The binder covers a mostly helical face of a DUF2017 family protein from Microbacteriaceae, where hydrophobic side chains lie among acidic and basic ones.

Target sequence: MNLTTERLIKLRADAQLERDTFLEHRVRMGEDPSVAYDLVPQVDELVVLTLRDEMLEERGQLAEYELARLAASSGSADADVHRANADRVEFELLREIAESVPELTVAVWRSADRLDL

Starting design, a 68-residue minibinder: MEFLFRRFRFFSREDKERFEEFVEENGVDEEEAAEMFVRLWGRYGRVFPSDDRISQILDFLFFSLERR

Co-folded model of the target and the binder:
Amino acid sequence: MNLTTERLIKLRADAQLERDTFLEHRVRMGEDPSVAYDLVPQVDELVVLTLRDEMLEERGQLAEYELARLAASSGSADADVHRANADRVEFELLREIAESVPELTVAVWRSADRLDL
Amino acid sequence: MEFLFRRFRFFSREDKERFEEFVEENGVDEEEAAEMFVRLWGRYGRVFPSDDRISQILDFLFFSLERR
């Protein structure tokens, strides 16, 4: 992946809007602003998730990944298989992002930690 | 929508009704709303330590669609 500075700036701007929307919603629903602020992913964590989804889409795998995350939530024996497969795919993508975009290395590790990878 | 409810076997009856009522009352494209839920789940479903993640994702979905 070859990420330009202009592309990264745009990704960060979009991620900030996403973060602001989530914060506004949680506060509107009565959550303490300081708690809401700490629960929402940081801007660069959201950028990493967006890049993951773009890579999945470019490879024709996004729908399959999203369905696997749904299936992983079912609590059945099949759920464990789906979770393991989705985790493997996601881990490889996050590693590729960190290797390709050094500016995001810390955010990749924070994302992996938050998502229990 | 049928694939969403099949894949989420623990999708409570209440949550199903909430989703269906929102879509009907607000004239939202049901397929689009279901696709947005799937995306939001893939993106945020593991972010928050909460037992009621489906309901929270639905709240966020409805909030987002109402602001359109």

All structures and binding effects here are computed predictions, not laboratory measurements. Each step mutates the incumbent, the best design so far, and its mutations carry forward only if the variant replaces it. Mutated positions are always the binder's.

## Step 1: Positions 38, 50 and 56

What does V38->F/S50->P/Q56->E do to the starting design?

Result: It is predicted to improve binding greatly and becomes the incumbent. Binder F38 lays a larger hydrophobic side chain against target E66 and L70, where valine sat. E56 turns a glancing contact with target R26 into a salt bridge, and P50 brushes target S73. Better packing and charge pairing are both plausible causes, but their contributions cannot be separated.

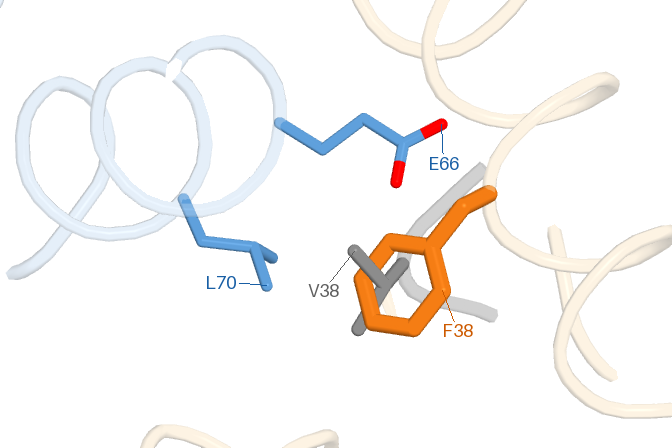
V38->F beside target E66 and L70, with the old side chain gray, the new one orange and target residues blue. In every panel, a dashed line is a polar contact in that particular model; the text counts only contacts that most of the models share.

## Step 2: Position 63

Does the added hydroxyl of F63->Y matter?

Result: Predicted binding is about the same, so the incumbent stays. Both rings rest against target T21, E24, H25 and R28. Tyrosine adds a hydrogen bond to E24, which may only repay the cost of taking both groups out of water.

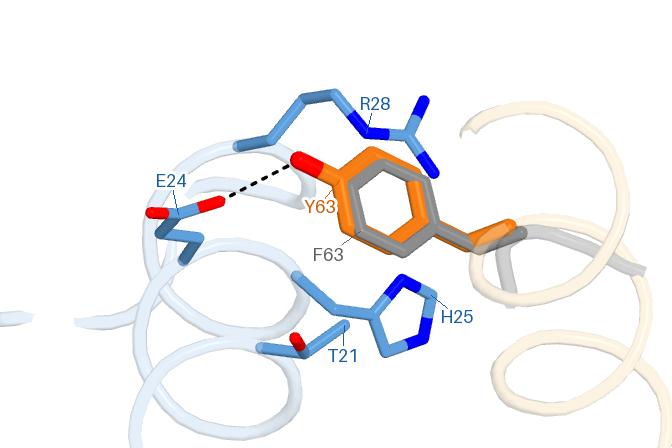
F63->Y with target T21, E24, H25 and R28.

## Step 3: Position 53

What follows when R53->Q removes a positive charge?

Result: The mutation is predicted to improve binding and joins the incumbent. Either side chain only grazes target S73, so local contacts do not explain the gain. Elsewhere, binder R39 forms a salt bridge with target E57, while binder R6 and L40 meet target L67 and E18, respectively. The effect may be indirect.

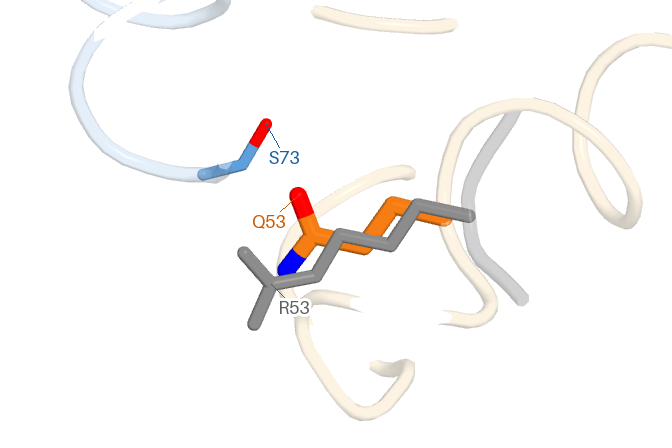
R53->Q near target S73.

## Step 4: Positions 44, 46 and 67

How does the design respond to Y44->F/R46->H/R67->Q?

Result: Predicted binding hardly moves, and the incumbent remains. Binder F44 still packs against target E18, F22, P41 and L46, without the hydrogen bond to E18. Binder H46 gives up a salt bridge to target E90 but escapes the like charges of target R52 and R69. Binder Q67 similarly loses both attraction to target E24 and repulsion from target R28. Losses and gains may cancel.

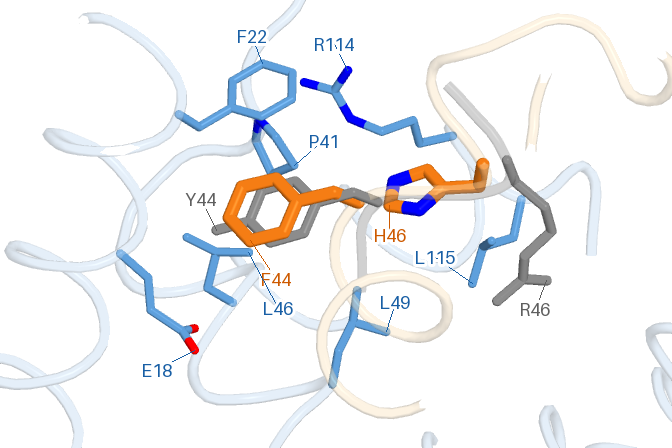
Y44->F and R46->H among target E18, F22, P41, L46, R114 and L115.

## Step 5: Positions 38, 48 and 67

What comes of F38->M/F48->V/R67->W?

Result: The set is predicted to impair binding severely and is dropped. Binder M38 keeps target E66 and L70 as partners, but with a flexible chain replacing the ring. V48 retains target F22 and loses R26, while W67 forfeits the salt bridge to target E24. That bridge was also absent in step 4, so the lost phenylalanine rings are likelier causes.

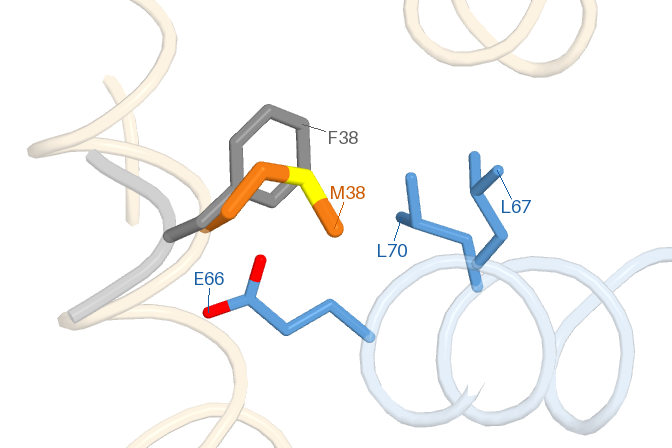
F38->M beside target E66, L67 and L70.

## Step 6: Position 60

Where does F60->N leave the design?

Result: On its own, it is predicted to impair binding sharply, and the incumbent stands. Binder F60 lies against target T21, F22 and H25, whereas asparagine reaches only F22. A short polar amide is probably a poor cover for this patch of rings and threonine.

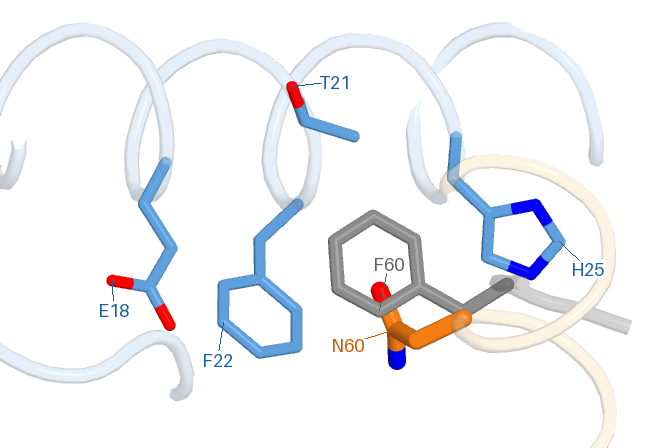
F60->N with target E18, T21, F22 and H25.

## Step 7: Positions 6, 56 and 60

What happens with R6->Y/E56->D/F60->W?

Result: This combination is predicted to impair binding greatly and is discarded. Binder Y6 meets target L67, as arginine did. D56, one carbon shorter than glutamate, loses the salt bridge to target R26. W60 holds target F22 and H25 but misses T21 despite its size. Either loss could contribute.

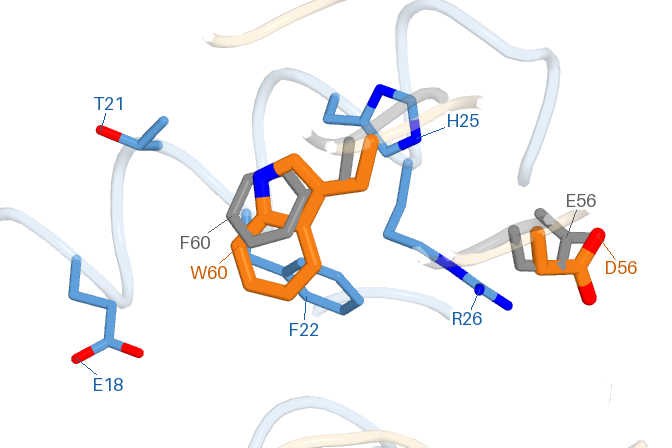
F60->W and E56->D near target T21, F22, H25 and R26.

## Step 8: Position 10

Does F10->Y shift the balance?

Result: Binding is predicted to stay level, so the mutation is not kept. Both rings cover target L70, A71 and S74. The hydroxyl appears to be accommodated without finding a hydrogen-bond partner on the target.

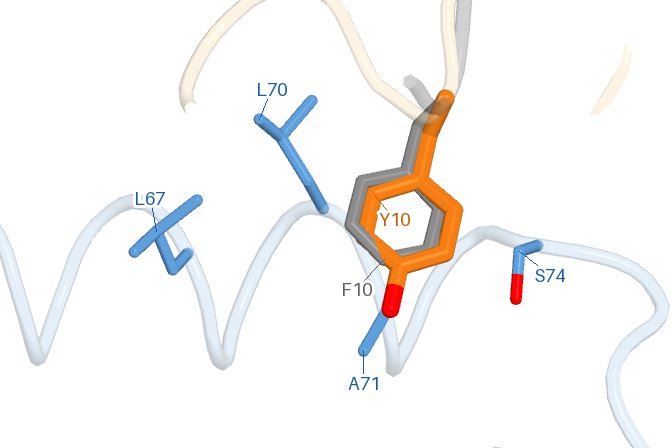
F10->Y against target L67, L70, A71 and S74.

## Step 9: Positions 38, 43 and 67

How does F38->Y/R43->I/R67->F compare with the incumbent?

Result: It is predicted to impair binding heavily and goes no further. Binder R43 bridges target E18 and D53 while its stalk lies against target L46 and L49; isoleucine keeps only L49. Y38 preserves the contacts with target E66 and L70, and F67 leans on target R28, losing E24. Leaving E18 and D53 without their positive partner is the likeliest cause, though it is not isolated.

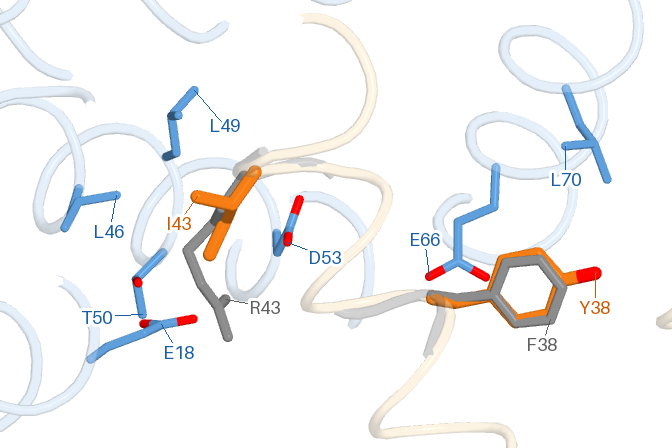
R43->I and F38->Y with target E18, L46, L49, D53, E66 and L70.

## Step 10: Position 67

What if R67->K exchanges one basic side chain for another?

Result: Predicted binding is essentially unchanged, and arginine stays. Lysine maintains the salt bridge to target E24 and no longer sits close to target R28. Easing that repulsion brings no evident benefit.

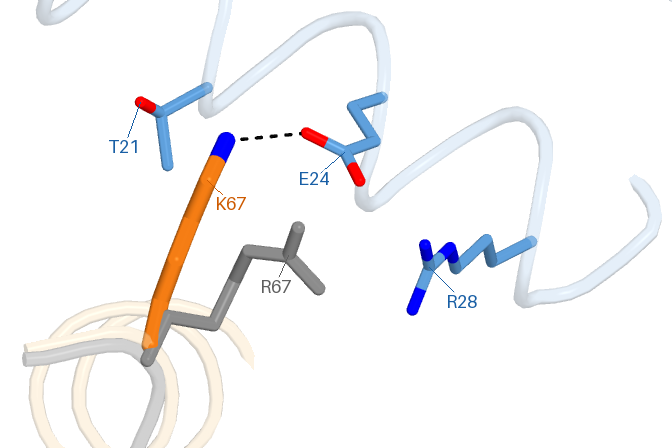
R67->K near target T21, E24 and R28.

## Step 11: Positions 10, 22 and 41

What is the effect of F10->Y/F22->Q/W41->F?

Result: The trio is predicted to impair binding greatly and is set aside. Binder Y10, neutral alone in step 8, keeps its contacts and adds target L67. F41 rests on target R69 and L70, as tryptophan did. Binder position 22 has no stable target contact before or after. These contacts do not explain the drop; F22->Q might disturb the binder's own fold.

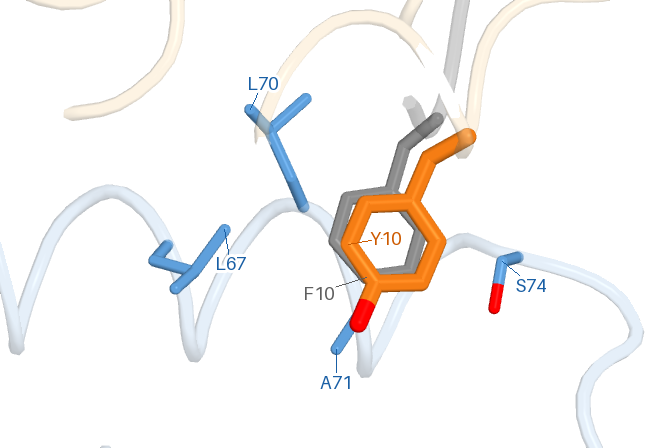
F10->Y beside target L67, L70, A71 and S74.

## Step 12: Positions 46, 47 and 48

How do three neighbouring mutations, R46->Q/V47->A/F48->H, play out?

Result: Together they are predicted to impair binding severely, leaving the incumbent in place. Binder Q46 loses the salt bridge to target E90 and only skims target R114 and L115. A47 shifts from target L39 to F22. Both A47's backbone and binder H48 hydrogen-bond to target R26, but position 48 loses target F22. The new polar contacts may not compensate for the hydrophobic bulk removed.

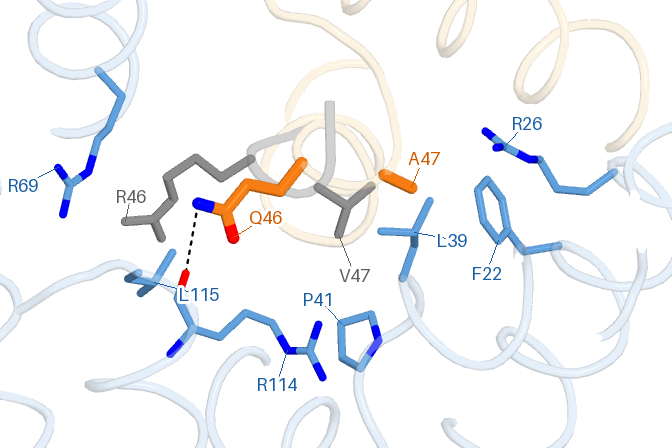
R46->Q and V47->A among target F22, R26, L39, R114 and L115.

## Step 13: Position 67

What difference does R67->H make?

Result: Predicted binding is much the same, and the incumbent holds. Histidine trades the salt bridge with target E24 for a hydrogen bond to target R28. With lysine also tolerated, this position seems to accept varied polar side chains.

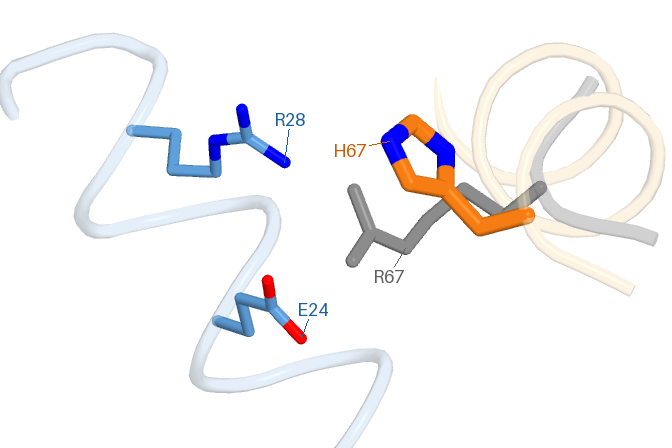
R67->H with target E24 and R28.

## Step 14: Positions 42, 59 and 60

What does G42->I/D59->E/F60->L bring?

Result: It is predicted to impair binding greatly and is not adopted. Binder I42 meets target Y65, E66 and R69 but loses glycine's backbone hydrogen bond to target R52. E59 gains a hydrogen bond to target H25, while L60 keeps only target F22, like asparagine before it. The missing ring could suffice as an explanation, though crowding at position 42 may contribute.

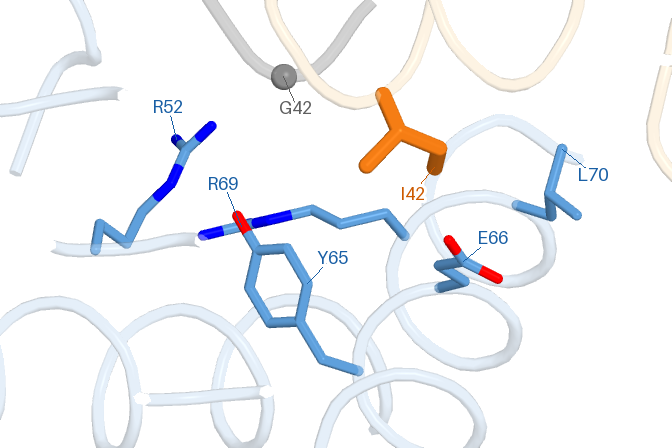
G42->I among target R52, Y65, E66, R69 and L70.

## Step 15: Position 63

How does the design take F63->A?

Result: The mutation is predicted to impair binding, though less than F60->N, and is dropped. The ring spans target T21, E24, H25 and R28, whereas alanine only brushes H25. Since tyrosine preserves both that coverage and predicted binding, a broad side chain appears useful here.

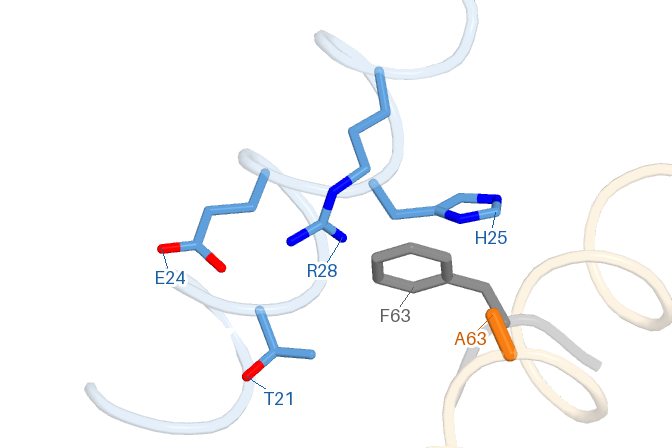
F63->A facing target T21, E24, H25 and R28.

## Step 16: Positions 41, 44 and 47

What results from W41->F/Y44->F/V47->L?

Result: Binding is predicted to be comparable, so nothing carries forward. Binder F41 keeps target R69 and L70, and F44 keeps its packing without the hydrogen bond to target E18. L47 extends beyond target L39 to F22, P41 and R114. Tolerance of F41 here points further toward F22->Q as the trouble in step 11.

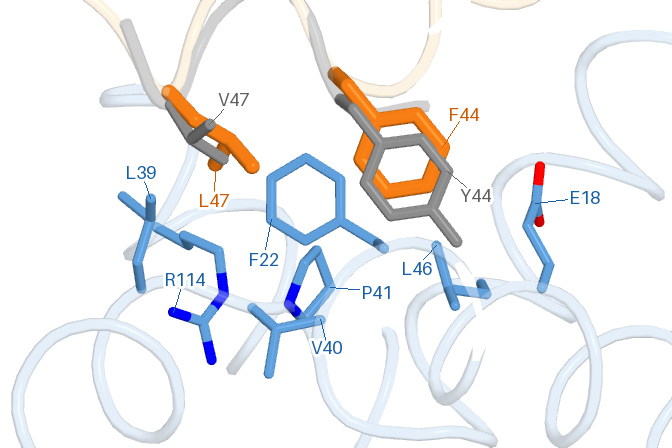
Y44->F and V47->L with target E18, F22, L39, P41, L46 and R114.

## Step 17: Position 60

What does a hydroxyl do in F60->Y?

Result: It is predicted to impair binding sharply, and phenylalanine stays. Tyrosine keeps target F22 and H25 but loses T21, as every replacement here does. The site seems to need a close fit that aromatic character alone cannot supply.

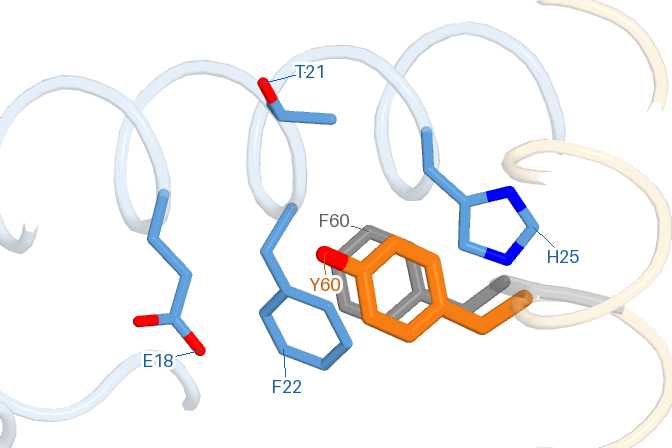
F60->Y beside target E18, T21, F22 and H25.

## Step 18: Positions 10, 43 and 46

How does F10->L/R43->S/R46->T fare?

Result: It is predicted to impair binding greatly and is discarded. The complex cannot be modelled with confidence, so the new contacts are unknown. The mutations remove the ring over target L70 and the arginines paired with target E18, D53 and E90. Losing binder R43 would fit step 9, but no single cause is established.

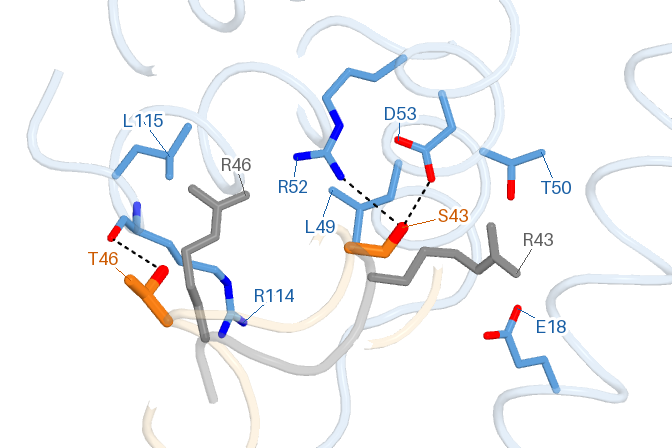
R43->S and R46->T in an uncertain model, with target E18, D53, R114 and L115.

## What this target wants

The best design comes from step 3 and carries V38->F/S50->P/R53->Q/Q56->E. It is predicted to bind far better than the starting design, with a confidently modelled interface.

Final sequence: MEFLFRRFRFFSREDKERFEEFVEENGVDEEEAAEMFFRLWGRYGRVFPPDDQISEILDFLFFSLERR

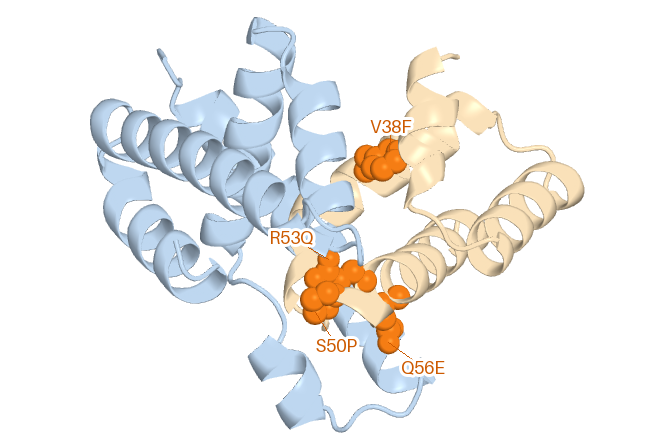
The final complex, with the target pale blue, the binder pale orange and side chains that differ from the start as orange spheres.

The predictions favor rings on two target patches. Around target T21, F22 and H25, they most clearly favor phenylalanine at binder position 60, with phenylalanine or tyrosine at 63. Binder Y44 and F48 also cover target F22. Around target L70, they favor aromatic side chains at binder positions 10, 38 and 41, although the need for a ring there is not tested singly.

Combined mutations suggest keeping long charged side chains that reach their partners: binder R43 for target E18 and D53, and binder E56 for target R26. Glutamine is preferred to arginine at binder position 53, while 67 accepts several polar residues.

The predictions argue against replacing binder F60 or trimming F63 to alanine and, more tentatively, against altering binder F22, G42 or F48. Extra hydrogen bonds bring no clear predicted gain, so preserving the close fit of the rings comes first.